Tuning a nanobody against a Coriobacteriales protein

The target is a glutathione S-transferase domain-containing protein from Coriobacteriales, possibly just one domain of it.

Target sequence: MTLYYLPTCPHCHRVINWIEAHGLTNRFNFVDASSDSSAQEALFQASSEGSVPCLVTPEGRAIVGDTPIIEYLETQNA

Starting nanobody: EVQLVESGGGLVQAGGSLRLSCVASGIILEDYIIAWYRQPPGNERDWVATILGGTIRYADSVKGRFTVSRDNAKNTLYLQMNSLEPEDTATYYCWDNQNRIWGQGTLVTVSS

Structure prediction before any mutation:
């Protein structure tokens, strides 16, 4: 799974901290959306409005927002 | 403390142009995902455009008519609106996605 984030984003850190606390870090590709123009374009491709955090599932579904992402991950780990 | 202040709204005739400003304090705009939204009278806020770094994305309804730019020295985001139509009438807001902060808004009225 891919998680788009920004280093300055508190809501992104909430998701990352949840993932780390659950020992799932190696299940994710973490992309700093500000790192270059390719990463910026990838965020806009995944999230049409360009919001972070944005999770792209293995099926290609985009989930935007810390609360919806954590809720999704909880259903996957239940 | 993060604050966004929009200005530049007013009354304009259809076919006209207007430029809005969003002045930021407490953040450096270049490092943040910043968006323009608008709220037509009696309706929900609609997404207009988003900028991150050098990449800009527009809603289909405004492509080709609206242009976003940023002046990093002034820490100011601009929305250049051309070929305005009555349906562009709305309060326009600047949005900081990371801190979830809205500006106070600036009213744009487009008369037919």
């Amino acid at each position: 799974m891919t998680l788009y984030y920004l280093p300055t984003c508190p809501h992104c850190h909430r998701v990352i901290n949840w993932i780390e606390a659950h020992g799932l870090t190696n299940r994710f590709n973490f992309v700093d959306a500000s790192s270059d123009s390719s990463a910026q374009e990838a965020l806009f491709q995944a999230s049409s409005e360009g919001s972070v955090p944005c999770l792209v599932t293995p099926e290609g579904r985009a989930i935007v927002g810390d609360t919806p992402i954590i809720e999704y991950l909880e259903t996957q780990n239940a | 403390e993060v604050q966004l202040v929009e200005s530049g709204g007013g009354l304009v005739q259809a076919g006209g142009s207007l430029r809005l400003s969003c002045v930021a304090s407490g953040i450096i705009l270049e490092d943040y995902i910043i968006a323009w939204y608008r709220q037509p009278p009696g309706n929900e806020r609609d997404w207009v455009a988003t900028i991150l770094g050098g990449t800009i994305r527009y809603a289909d309804s405004v492509k080709g008519r609206f242009t976003v730019s940023r002046d990093n020295a002034k820490n100011t985001l601009y929305l250049q609106m051309n070929s305005l139509e009555p349906e562009d009438t709305a309060t326009y807001y600047c949005w900081d996605n990371q801190n979830r902060i809205w500006g106070q808004g600036t009213l744009v009225t487009v008369s037919s």

The site spans the target's Leu6 to His11, a helix carrying Gln40 and Phe44, a loop from Ser48 to Val52, and Asp66. Numbering runs sequentially along each chain, without an antibody scheme. Every structure and outcome here is computed, with no lab measurement behind it. Each trial makes substitutions in the best binder so far, called the template.

1. Q: With L52V and N97Q, is the binder predicted to lose its grip? A: No, its predicted grip tightens. In CDR2, the shorter Val52 gives up the target's Leu6 and Ala33 but still rests on Gln40 and Phe44. In CDR3, Gln97 keeps a hydrogen bond to the backbone of the target's Val52 and now packs against that residue too. The binder's Asp31 gains a backbone hydrogen bond to the target's Thr8. Either substitution could be responsible, and both enter the template.

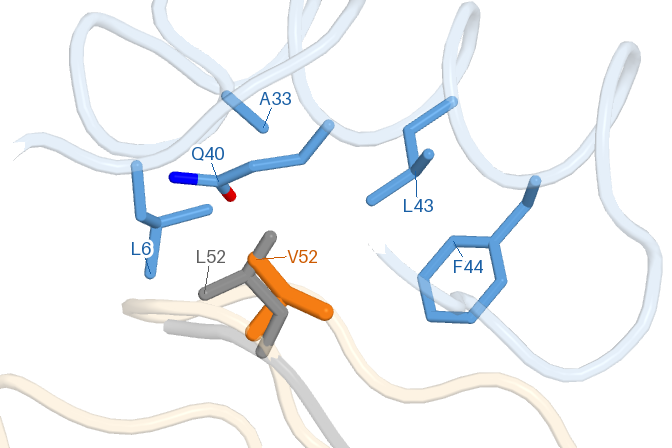
L52V, with the old side chain gray, the new one orange, and target residues including Leu6, Gln40 and Phe44 blue. In every panel, a dashed line is a polar contact in that particular model; the discussion ignores those that don't recur across predictions.

2. Q: Are G54Y and Q98N predicted to be affinity-enhancing, affinity-reducing or affinity-neutral? A: Affinity-enhancing, in the model. CDR3's Asn98 lets go of the target's Leu6 but keeps the Thr8 hydrogen bond and Cys9 contact, so a shorter amide suffices. CDR2's Tyr54, like the glycine, only grazes the target's Gln40. The contacts don't explain the gain, but both substitutions carry forward.

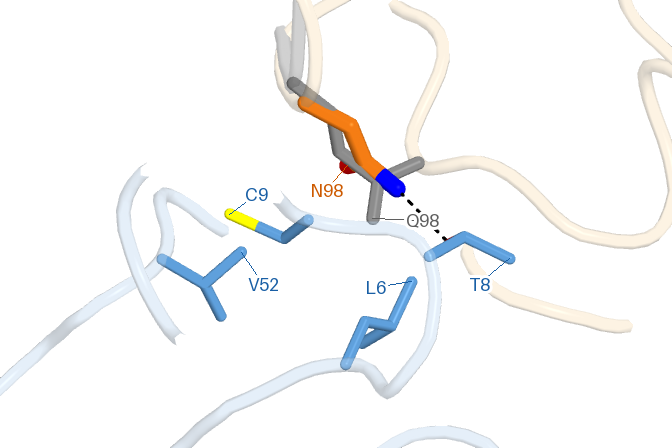
Q98N beside the target's Leu6, Thr8 and Cys9.

3. Q: Is Y32N with R100L a predicted upgrade? A: No, a steep downgrade, with no reliable placement on the target. In the template, CDR1's Tyr32 lies against the target's Thr8, while CDR3's Arg100 leans on the target's His11 and forms a salt bridge with Asp66. Leucine cannot pair with that acid, though losing the ring may also matter.

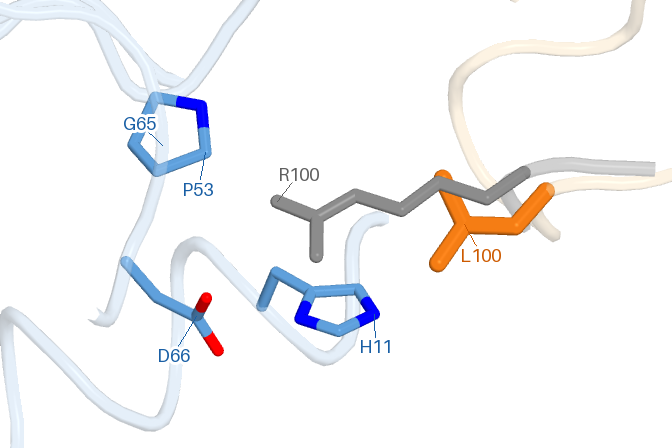
R100L near the target's His11 and Asp66.

4. Q: Is the expected effect of G53L and R100S on affinity enhancing, neutral or detrimental? A: Strongly detrimental, and the complex becomes uncertain. Serine has neither the reach nor the charge for the target's Asp66. CDR2's Gly53 merely brushes the target's Gln40, but leucine there could crowd the loop or restrict its backbone.

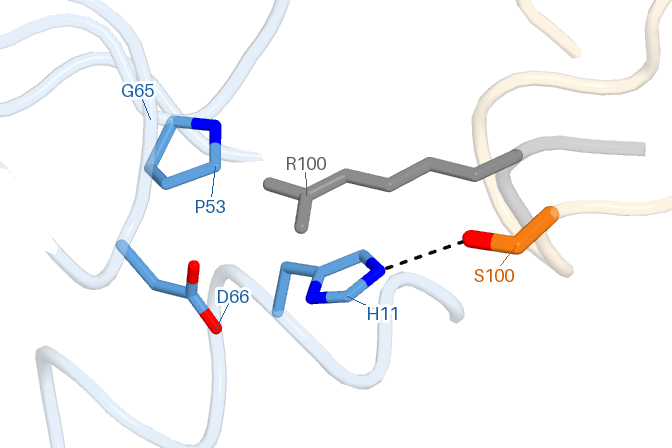
R100S with the target's His11, Gly65 and Asp66.

5. Q: True or false: with I33L and Y54D, predicted binding falls below the template's. A: True, far below. CDR1's Leu33 meets the target's Leu6 and Val52 just as isoleucine does, and Asp54 stays marginal at the target's Gln40. The binder's Thr50 stops packing against the target's Glu49, a small change for such a drop. New negative charge near an acidic helix might contribute.

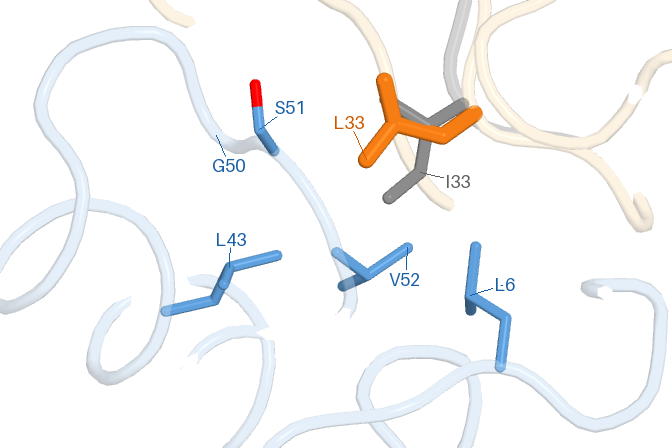
I33L among the target's Leu6, Leu43 and Val52.

6. Q: Is predicted binding enhanced by D31L and T55N? A: No, diminished. CDR1's Leu31 keeps the backbone hydrogen bond to the target's Thr8. CDR2's Asn55 holds on to the target's Gln40 and adds a hydrogen bond to Ser37, but loses threonine's contact with Phe44. Covering that aromatic ring may be worth more than another polar bond.

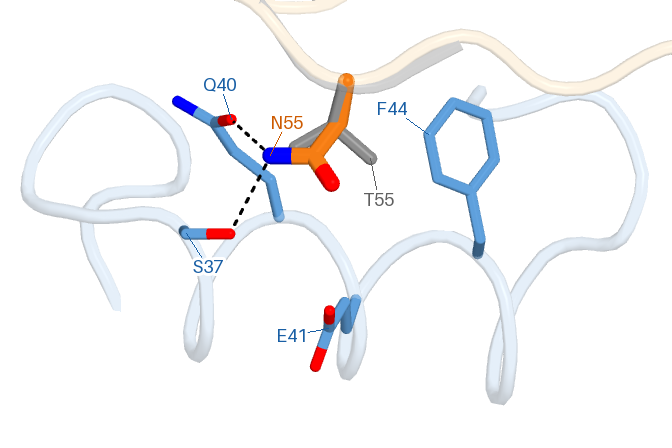
T55N beside the target's Ser37, Gln40 and Phe44.

7. Q: Would V52L and Q97E loosen the binder's modelled grip? A: Yes, severely, leaving no trustworthy binding arrangement. The template's Val52 sits on the target's Gln40 and Phe44, as leucine does in the starting design. That makes Glu97 the likelier culprit: it replaces a neutral amide with a charge against the target's Ser51 and Val52, on the same loop as acidic Glu49.

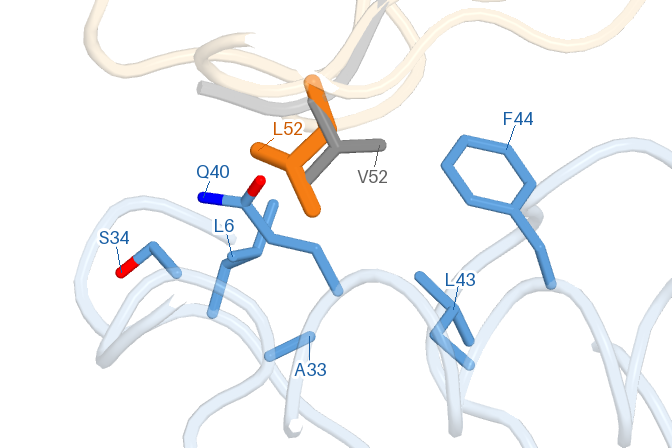
V52L among the target's Leu6, Ala33, Gln40 and Phe44.

8. Q: Do Q97Y and R100N raise, lower or preserve predicted affinity? A: They lower it sharply, and the binder's position is left in doubt. Tyrosine removes the amide from beside the target's Ser51 and Val52 and may be too bulky there. Asparagine cannot replace arginine's salt bridge to the target's Asp66.

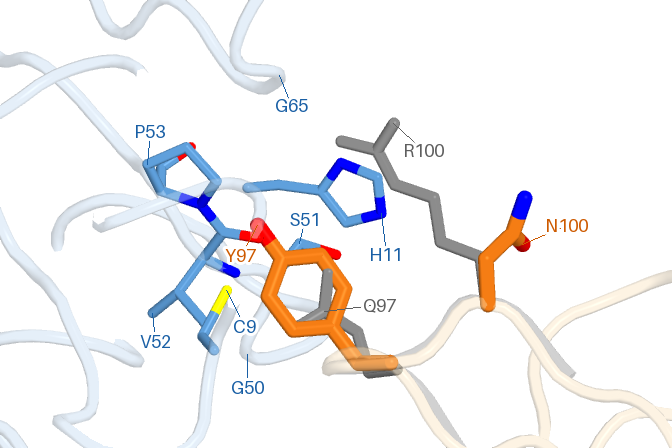
Q97Y and R100N, laid onto the template's pose, near the target's His11, Ser51 and Val52.

9. Q: Do Y54N and N99K make a predicted upgrade? A: No, a major downgrade. Asn54, like tyrosine, hardly reaches the target's Gln40. CDR3's Lys99 skims the target's Pro10 and His11, as asparagine does, and now Thr8 as well. These faint contacts don't account for the loss.

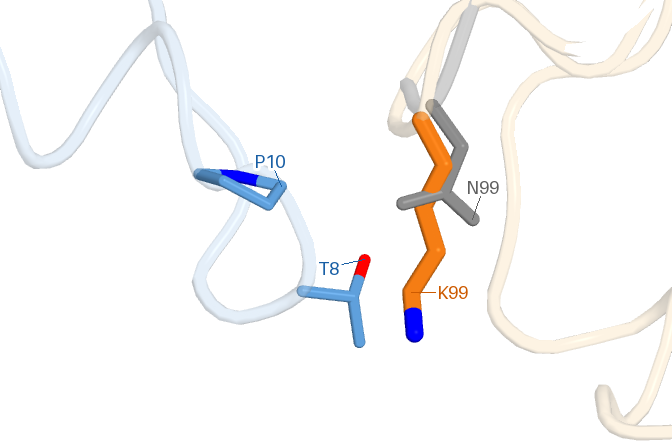
N99K by the target's Thr8 and Pro10.

10. Q: How do D31E and Y32L classify for computed affinity: enhancing, neutral or detrimental? A: Detrimental. Glu31 retains the backbone hydrogen bond to the target's Thr8. Leu32, however, only brushes the target's Leu6 and Thr8, where tyrosine packs properly against Thr8. A flat ring may suit this spot better than a branched chain.

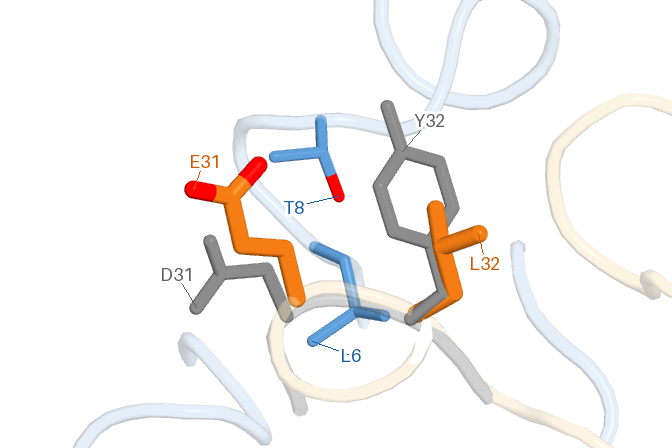
D31E and Y32L beside the target's Leu6 and Thr8.

11. Q: True or false: R57S and N98S are expected to weaken binding. A: True, greatly, and no convincing complex emerges. In the template, CDR2's Arg57 lies on the target's Phe44 and forms a salt bridge with Glu41, while Asn98 engages the target's Thr8 and Cys9. Serine is probably too short for either job.

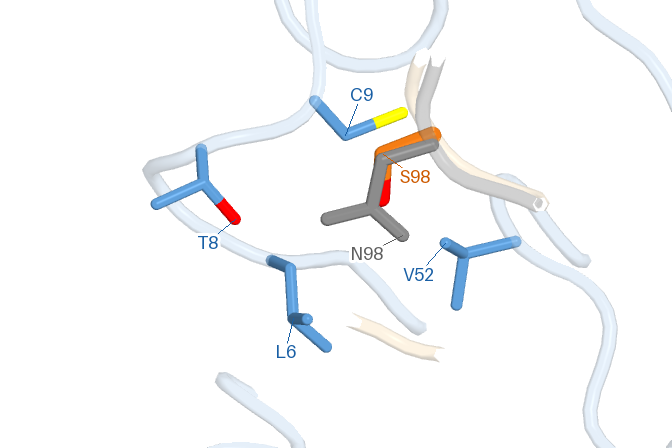
N98S, laid onto the template's pose, near the target's Thr8 and Cys9.

12. Q: Do Y54L and Q97N enhance predicted binding? A: Yes, they enhance it. Asn97, the starting residue, gives up packing on the target's Val52 but keeps the bond to its backbone and the Ser51 contact, so glutamine's extra length seems dispensable. Leu54 remains at the fringe of the target's Gln40. The contacts offer no clear cause, and both substitutions join the template.

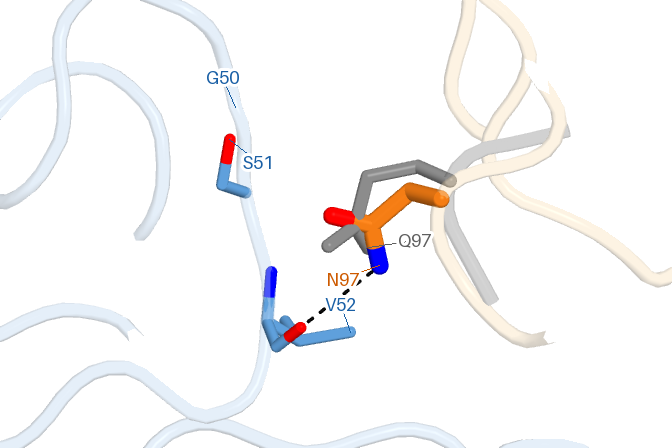
Q97N against the target's Gly50, Ser51 and Val52.

13. Q: If I33P and G53S were made, would the predicted grip slip? A: Yes, badly, with no dependable fit to the target. Proline replaces the isoleucine lying on the target's Leu6 and Val52, and removes a backbone hydrogen-bond donor. Serine replaces the flexible glycine near the target's Gln40. Either could distort its loop.

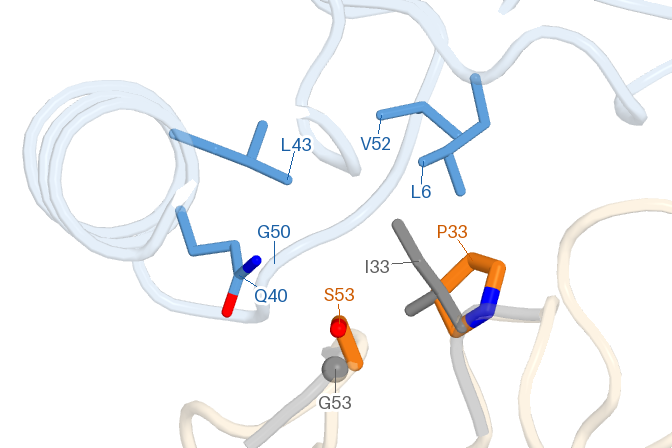
I33P and G53S with the target's Leu6, Gln40 and Val52.

14. Q: Are N97Y and N98Q affinity-enhancing, affinity-reducing or affinity-neutral in the model? A: Heavily affinity-reducing, and the docking becomes unreliable. Gln98 reaches the target's Thr8 and Cys9 in the starting design, so suspicion falls on Tyr97. As in trial 8, it puts a large ring where an amide fits beside the target's Ser51 and Val52.

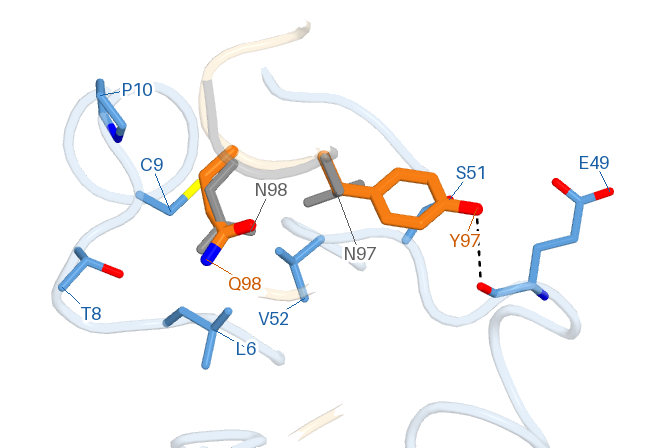
N97Y and N98Q near the target's Thr8, Cys9, Ser51 and Val52.

15. Q: Is N98E with R100L expected to be an upgrade? A: No, a large downgrade, with no credible bound position. Glutamate puts a charge where a neutral amide bonds to the target's Thr8, and leucine forfeits arginine's polar links to the target's His11 and Asp66. Every variant lacking Arg100 fares this poorly, though each carries a second substitution.

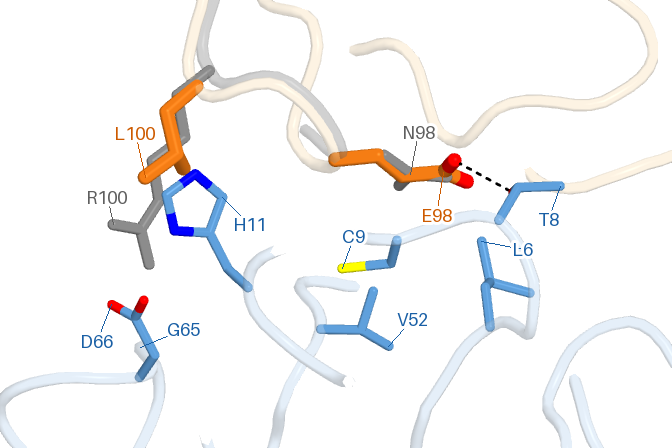
N98E and R100L with the target's Thr8, Cys9, His11 and Asp66.

16. Q: Are Y32H and I33S enhancing, neutral or detrimental for predicted affinity? A: Strongly enhancing. His32 keeps a ring against the target's Thr8. Ser33 trades packing on the target's Leu6 and Val52 for a hydrogen bond to the backbone of its Gly50. The binder's Asp31 now packs on the target's Thr8, and its Leu54 and Thr55 gain backbone hydrogen bonds to the target's Gln40. Smaller side chains may let the binder settle closer. Both substitutions are kept.

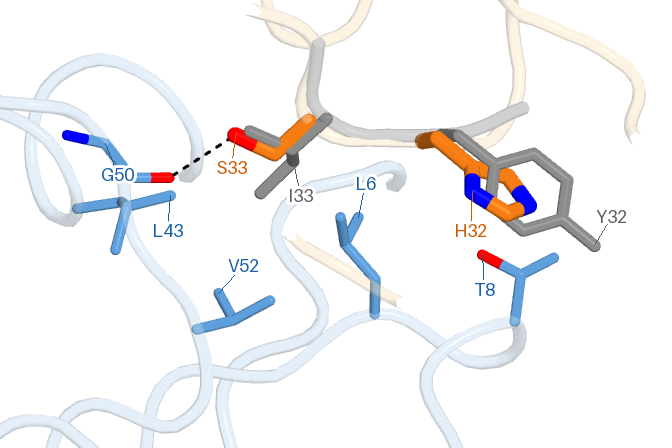
Y32H and I33S among the target's Leu6, Thr8, Gly50 and Val52.

The trial 16 design is the best overall, with a confidently modelled interface and far better predicted binding than the start. It carries Y32H, I33S, L52V, G54L and Q98N.

Final sequence: EVQLVESGGGLVQAGGSLRLSCVASGIILEDHSIAWYRQPPGNERDWVATIVGLTIRYADSVKGRFTVSRDNAKNTLYLQMNSLEPEDTATYYCWDNNNRIWGQGTLVTVSS

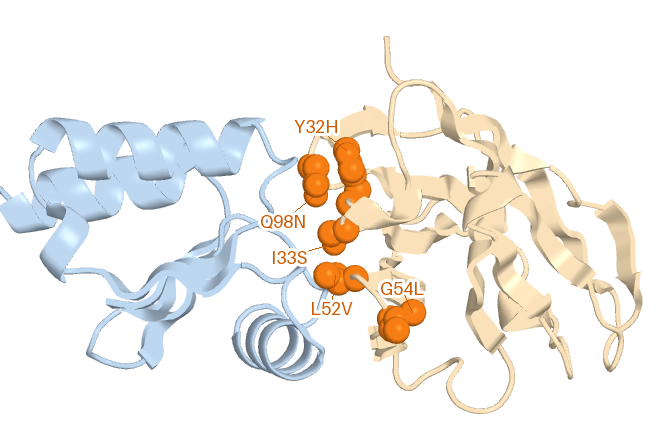
The final complex, with the target pale blue, the binder pale orange, and side chains that differ from the start as orange spheres.

So what does this target want? Substitutions come in pairs, so single-position preferences are inferences. In CDR3, the predictions favor Arg100 against the target's His11 and Asp66, and neutral amides at 97 and 98 for the target's Val52 backbone and Thr8. In CDR1, they favor a ring at 32 on the target's Thr8 and a small hydrogen-bonding residue at 33 for its Gly50.

The target's Gln40 and Phe44 are best served by the binder's Val52, Thr55 and Arg57, with glycine at 53 and perhaps a hydrophobic residue at 54. The binder's Tyr37, Trp47 and Thr50, never substituted, surround the target's Glu49. The predictions argue against replacing Arg100 or Gly53, uncovering the target's Phe44, and placing tyrosine at 97, proline at 33, or acids at 54, 97 or 98.